A minibinder against a chagasin domain protein from Nocardia

The starting design was a 71-residue minibinder that set a short strand, its flanking loops and its second helix against a loop-rich surface of the target, a proteinase inhibitor I42 chagasin domain-containing protein from Nocardia. All structures and binding effects described here were predicted by computation rather than measured in a laboratory.

Starting design: NKNLMVVFVFPKGFPGPEVFEGAGEVEMSADEALEFSRRMLEEYADELSEYQKIAYEMMIENVEKMKRRLQ

Target: MTGVLAAAAGCAATADPAPVSPELGTEFTLAPGETVRLDGDRLVVSFGDVPADSRCPAGADCVWEGDATVVTEVTAGGQRSRSELHTNSRFATGVTVGGYRIDLVSLRPSPPADGAVPAGDYRADLLVTRA

In silico complex, binder last:
Amino acid sequence: MTGVLAAAAGCAATADPAPVSPELGTEFTLAPGETVRLDGDRLVVSFGDVPADSRCPAGADCVWEGDATVVTEVTAGGQRSRSELHTNSRFATGVTVGGYRIDLVSLRPSPPADGAVPAGDYRADLLVTRA
Amino acid sequence: NKNLMVVFVFPKGFPGPEVFEGAGEVEMSADEALEFSRRMLEEYADELSEYQKIAYEMMIENVEKMKRRLQ
Repeated sequence: MTGVLAAAAGCAATADPAPVSPELGTEFTLAPGETVRLDGDRLVVSFGDVPADSRCPAGADCVWEGDATVVTEVTAGGQRSRSELHTNSRFATGVTVGGYRIDLVSLRPSPPADGAVPAGDYRADLLVTRA
Repeated sequence: NKNLMVVFVFPKGFPGPEVFEGAGEVEMSADEALEFSRRMLEEYADELSEYQKIAYEMMIENVEKMKRRLQ
């Protein structure tokens, strides 16, 4: 006969916009460690980290525009693969895996004048199409 | 009068860091940047990856383009 009166703590129902799973052909953004499912869950894409970033800081006259390497992980058809995508168009800016093309559209932000982008601040803008 | 100054930006472990004490970026004249990049391609060709060779070639191209714009 022990009645426990559970007061429903009002869940702070912050009505946040539902995150939209991107469709093929639509750009989406990932932060490091984030994962997205596409094409009816047939494709899983993750942004890992940025192990190298030599992009020209805003406002500097650099010898070159630089390059950054963006590690992605792609699972398609039960196969997991790791790819390094580059920001500089002279290198591989995308990869074809399991019938999909994954392209790195941009990497934000640009490096600051006196330091590095903090690892958690990176945002990778990606585009996936059917190959 | 004054040489064009450029910023040499490179990732950690790129062959350039052993010439510059600071990692990441260093300011130098355009002529110094060209000489350095050409020497890397000439003297260290067997030690550079294809990625690094392309990067030095792009650096030379870009600095030469910058110099032409100032004439």

Binder V7 made backbone-to-backbone hydrogen bonds with target D61 and V63, while binder V9 lay against target S54 and C62. From the second helix, binder A55, M58 and M59 covered target W64, and binder N62 hydrogen-bonded to the backbone of target C62 and V63. Binder Y51 hydrogen-bonded to target D67 beside H86 and F91, and binder E61 formed a salt bridge with target R90. Every mutation below was made in the binder, on the best design up to that point, called the working design.

1. M59V was predicted to bind far better than the starting design. Like methionine, valine at this second-helix position touched target V63 and W64, but the binder shifted. The backbone hydrogen bonds to target D61 and V63 passed from binder V7 to V9, binder F8 reached target D61, and binder V6 left target V63. The shorter side chain probably let the binder settle into a better register. The variant became the working design.

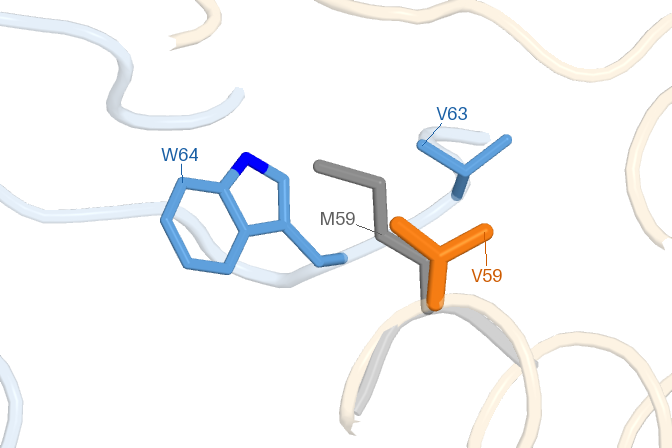
Binder mutation M59V beside target V63 and W64, with the old side chain in gray, the new one in orange and target residues in blue. Here and below, any dashes link polar atoms that lie close in one sampled model; the description keeps to bonds found in a majority of the models.

2. With V59L, predicted binding was far worse. Valine had rested against target V63 and W64, whereas the leucine variant could not be placed reliably. Both residues are hydrophobic, so the site seemed to select for valine's compact, beta-branched shape. V59 stayed.

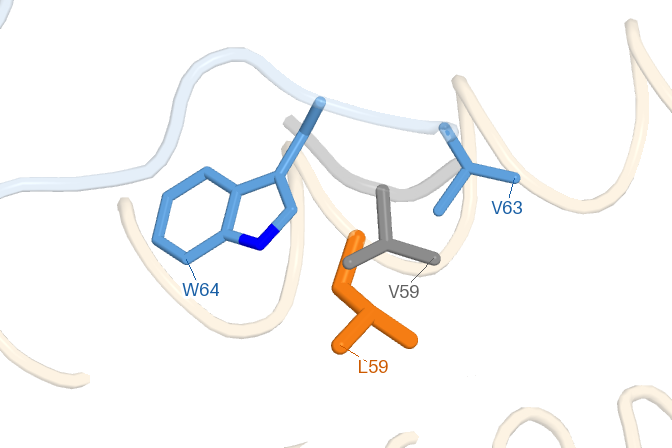
Binder mutation V59L with target V63 and W64.

3. F14S was predicted to bind far worse than the working design. The phenylalanine, in the loop after the strand, had leaned on target W64, and with serine no dependable binding mode emerged. A small hydroxyl side chain presumably could not replace an aromatic ring against the indole.

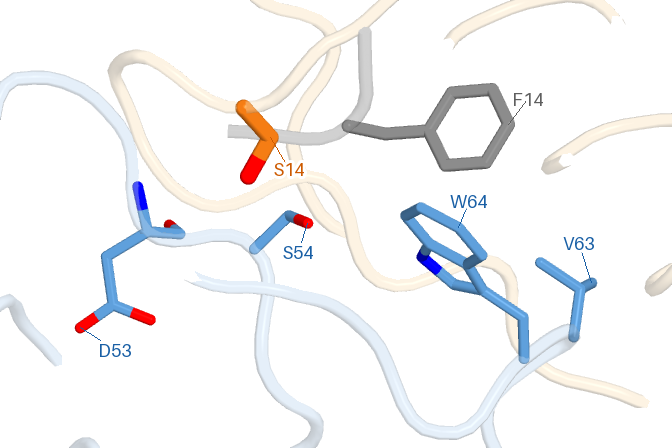
Binder mutation F14S, laid onto the earlier design's pose, with target D53, S54, V63 and W64.

4. The double mutation P15E+Y51Q made predicted binding far worse. Binder loop residue P15 had touched target W64, and binder Y51 had engaged target D67, H86 and F91. The variant's position on the target was uncertain. Losing either ring could have been responsible, and the effects could not be separated.

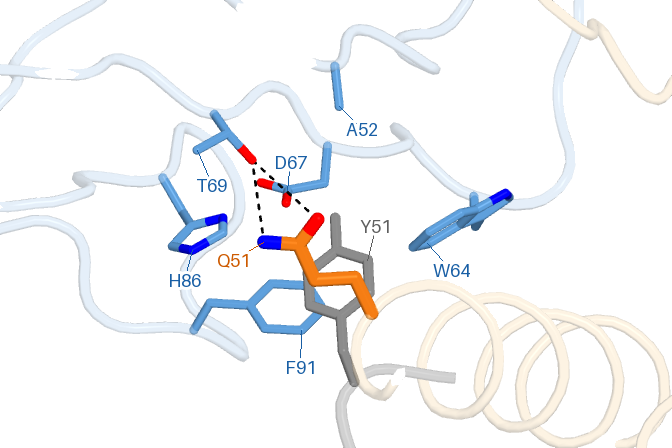
Binder mutation Y51Q among target A52, W64, D67, T69, H86 and F91.

5. V9Y+A33M was also predicted to bind far worse. On the strand, tyrosine kept the backbone hydrogen bonds to target D61 and V63 but exchanged valine's contact with target C62 for one with P57. In the first helix, methionine pressed on target V63, which alanine had only grazed, and binder F8 switched from target D61 to V63. Either larger residue may have crowded this target loop.

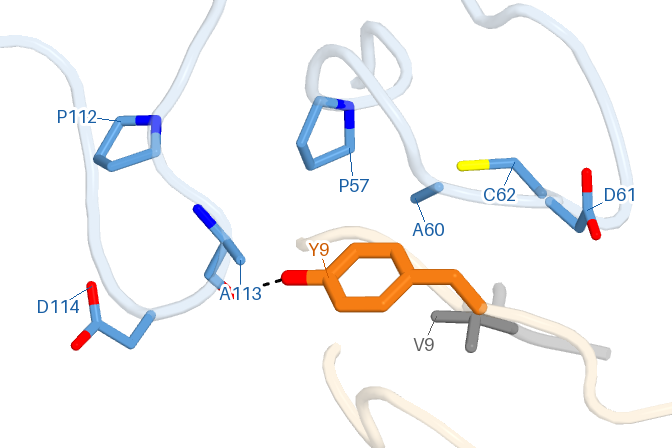
Binder mutation V9Y with target P57, A60, D61, C62 and P112 to D114.

6. For V7M+V9L, the prediction was better binding. Leucine preserved the strand's backbone hydrogen bonds and its contact with target C62 while also reaching target P57. Binder position 7 only brushed target D61 before and after, and binder I54 gained contact with target R90. A nonpolar side chain spanning proline and cysteine was a plausible explanation, although neither mutation was tried alone. Both were carried forward.

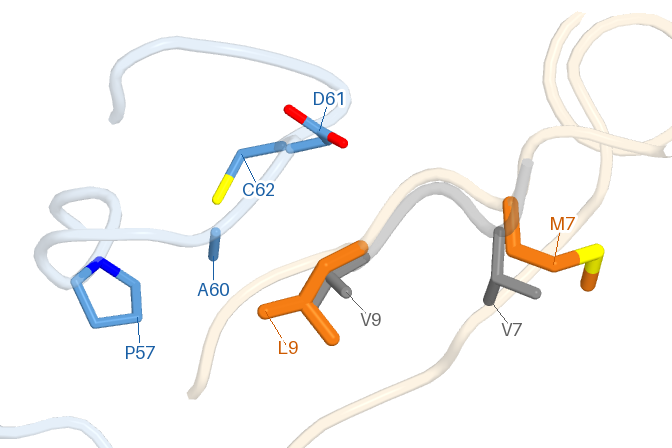
Binder mutations V7M+V9L with target P57, A60, D61 and C62.

7. K12N was predicted to bind far worse than the new working design. The loop lysine had made only glancing contact with target D53, S54, D114 and G115, yet the asparagine variant had no reliable placement. Its positive charge may have been attracted to the aspartates even without a salt bridge.

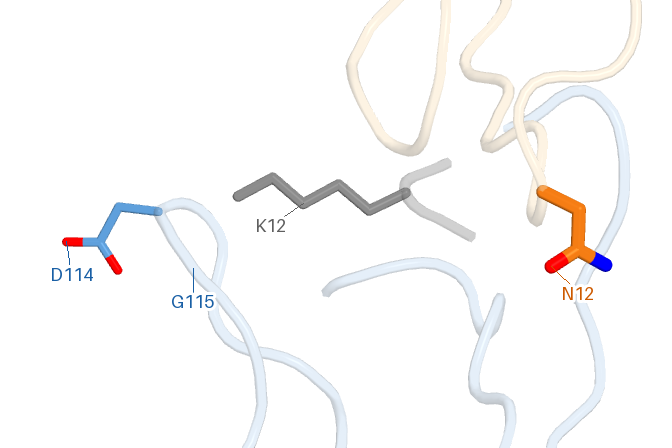
Binder mutation K12N, laid onto the earlier design's pose, near target D114 and G115.

8. M5E improved predicted binding and joined the working design. Neither methionine nor glutamate at this loop position held a lasting contact with the target, so the contacts did not explain the gain.

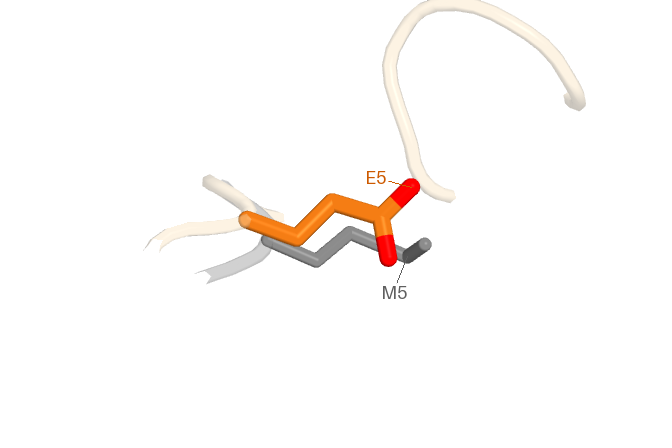
Binder mutation M5E, with no target residue near enough to be drawn.

9. K12N, repeated with binder E5 in place, was again predicted to bind far worse. Lysine had skimmed target D53, S54 and G115, while asparagine made no persistent contact. Binder F8 also lost target D61, and binder P15 lost target W64, suggesting that the lysine helped seat the surrounding segment.

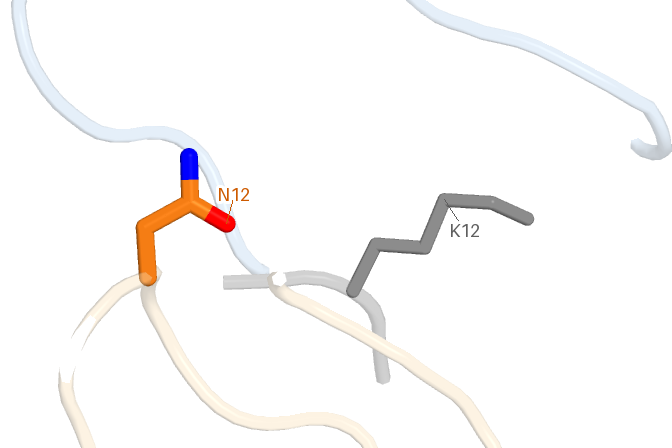
Binder mutation K12N, with the old binder laid onto the new pose and no target residue near enough to be drawn.

10. P11L left predicted binding far worse. Just past the strand, proline had nestled among target S54, R55, C62 and W64, and leucine kept none of these contacts steadily. Binder L9 also lost target P57 and C62 and its backbone hydrogen bond to target D61. The compact, rigid ring probably both fitted this recess and held the strand in position.

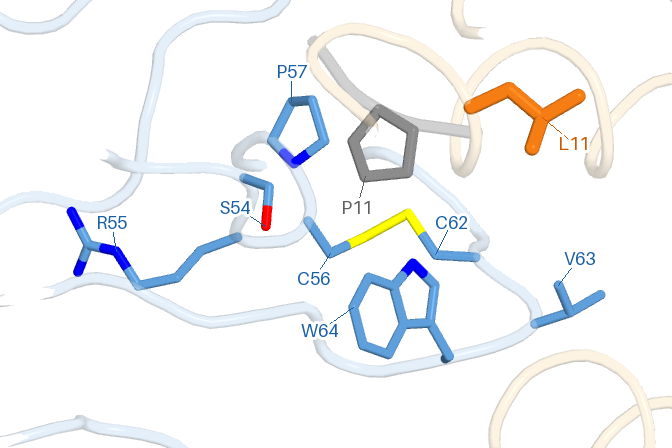
Binder mutation P11L with target S54 to P57 and C62 to W64.

11. The G13P variant was predicted to bind far worse. Glycine had lightly touched target D53 and S54, and proline made no consistent contact. So small a loss hardly explained the result; the binder loop may have needed a backbone conformation open to glycine but closed to proline.

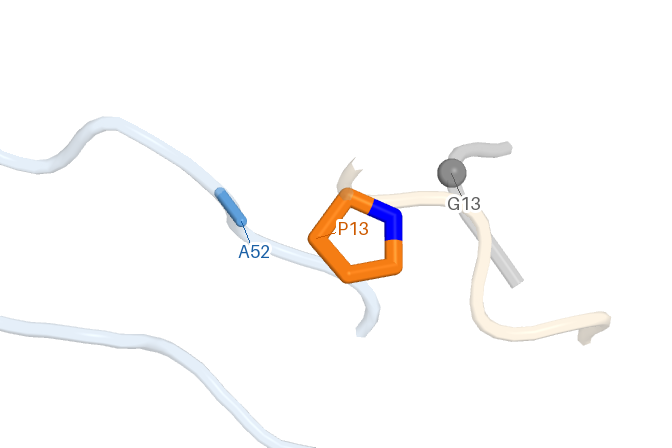
Binder mutation G13P near target A52, with the old binder laid onto the new pose.

12. M58E was predicted to bind about as well as the working design. Methionine had extended from the second helix across target W64, N88 and R90. Glutamate still lay against target W64 and R90, formed a salt bridge with that arginine, and hydrogen-bonded to target N88 and the backbone of target E65. However, it sat near the like charge of E65, and binder Y51 lost target H86. Gains and costs apparently cancelled, and M58 was retained.

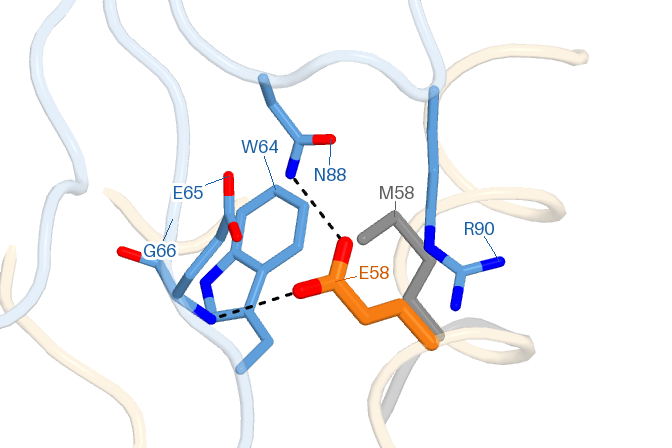
Binder mutation M58E with target W64, E65, G66, N88 and R90.

13. Y51P gave far worse predicted binding. Tyrosine's hydrogen bond to target D67 and its packing against target D67, H86 and F91 dwindled to a faint touch on F91. Proline lacks both the aromatic ring and the hydroxyl, and it may also have disturbed the second helix.

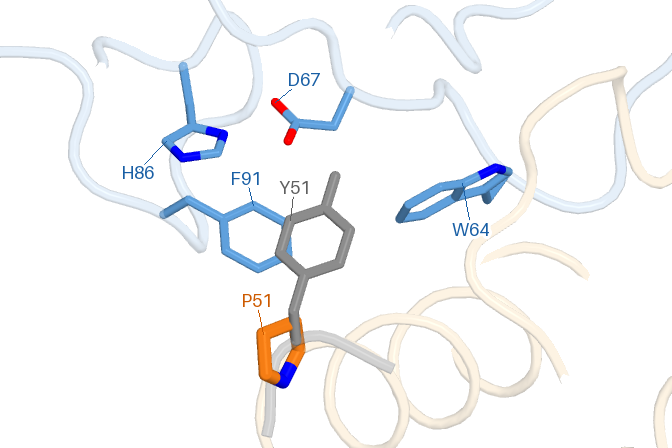
Binder mutation Y51P with target W64, D67, H86 and F91.

14. M58G was predicted to bind worse. Where methionine had covered target W64, N88 and R90, glycine scarcely reached target V63, W64 and R90. Binder N62 gained contact with target W64, but this apparently did not offset the missing side chain or glycine's poor tendency to form helices.

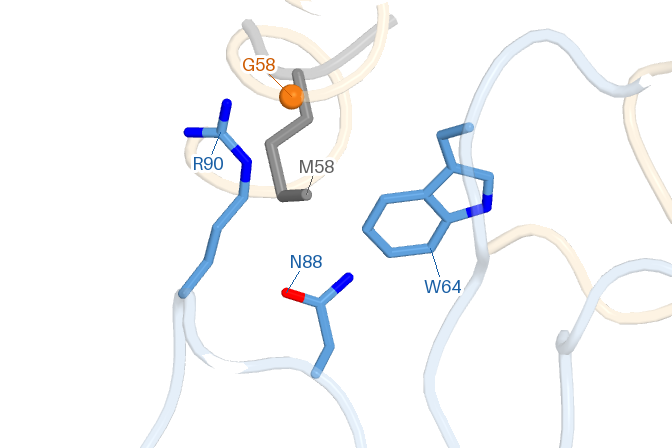
Binder mutation M58G with target W64, N88 and R90.

15. The reversion V59M was predicted to bind far worse. Both residues met target V63 and W64, but with methionine, binder F8 lost target D61 and binder P11 lost target R55. As with leucine, a larger side chain here seemed to prevent the rest of the binder from seating well.

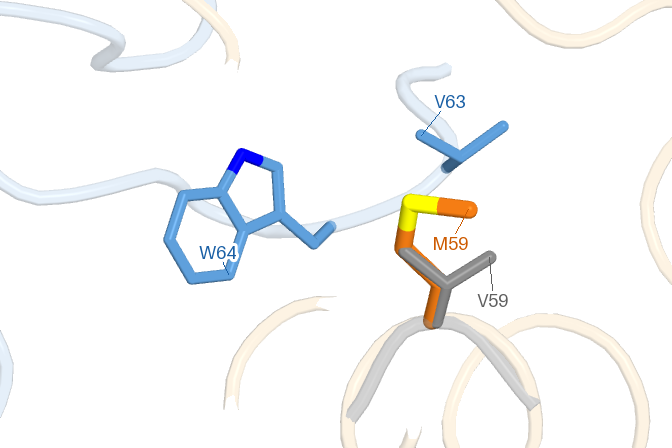
Binder mutation V59M with target V63 and W64.

16. Predicted binding was far worse for F14L+V59M as well. Leucine only grazed target W64, on which phenylalanine had rested, while methionine kept valine's contacts with target V63 and W64. Binder P11 lost target R55, and binder Y51 lost target H86. Because V59M alone had been very damaging, the cost of F14L remained unclear.

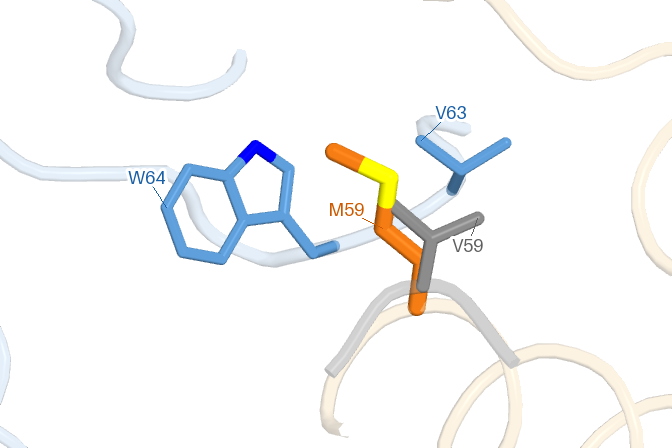
Binder mutation V59M, from F14L+V59M, with target V63 and W64.

17. L9G+Y51R was predicted to bind far worse. It removed the leucine that spanned target P57 and C62 and replaced the tyrosine that engaged target D67, H86 and F91, and no trustworthy pose resulted. Arginine can pair with aspartate in principle, but its effect here could not be separated from that of glycine in the strand.

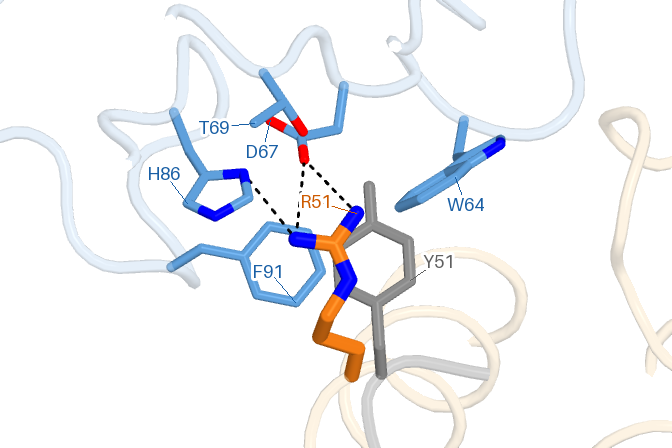
Binder mutation Y51R with target W64, D67, T69, H86 and F91.

The best design overall was variant 8, which carried M5E+V7M+V9L+M59V. It was predicted to bind far better than the starting design, and its interface was modelled with confidence.

Final design: NKNLEVMFLFPKGFPGPEVFEGAGEVEMSADEALEFSRRMLEEYADELSEYQKIAYEMVIENVEKMKRRLQ

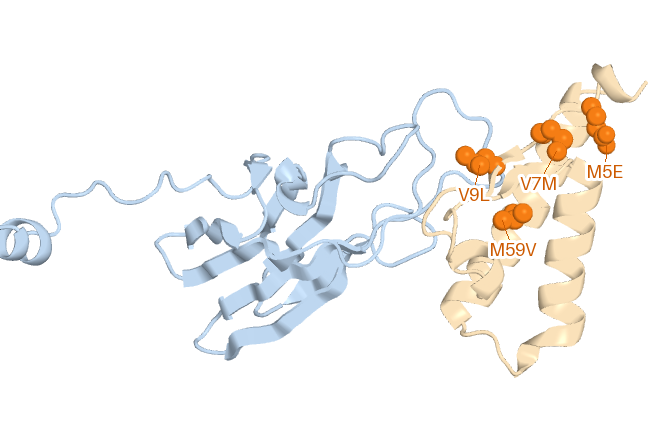
The final complex, with the target in pale blue, the binder in pale orange and side chains that differ from the start as orange spheres.

The predictions favored a binder that surrounded target V63 and W64 with closely fitting nonpolar side chains while pairing its backbone with target D61 and V63. On the binder's strand and loop, this meant an aliphatic residue at position 9 (leucine, introduced together with M7, reached target P57 and C62), proline at 11, and the rings of F14 and P15 against target W64. Binder K12 and G13 mattered despite their light contacts, and binder E5 helped for no evident reason.

On the second helix, the predictions favored compact valine at 59 and tyrosine at 51, facing target D67, H86 and F91. Binder position 58 accepted methionine or glutamate, both long enough to lie along target W64 and R90. The polar contacts of binder E61 and N62 persisted but were never tested. The changes to avoid were leucine or methionine at 59, glycine at 58, and replacements that stripped the tyrosine from 51 or disturbed the binder loop from P11 to F14.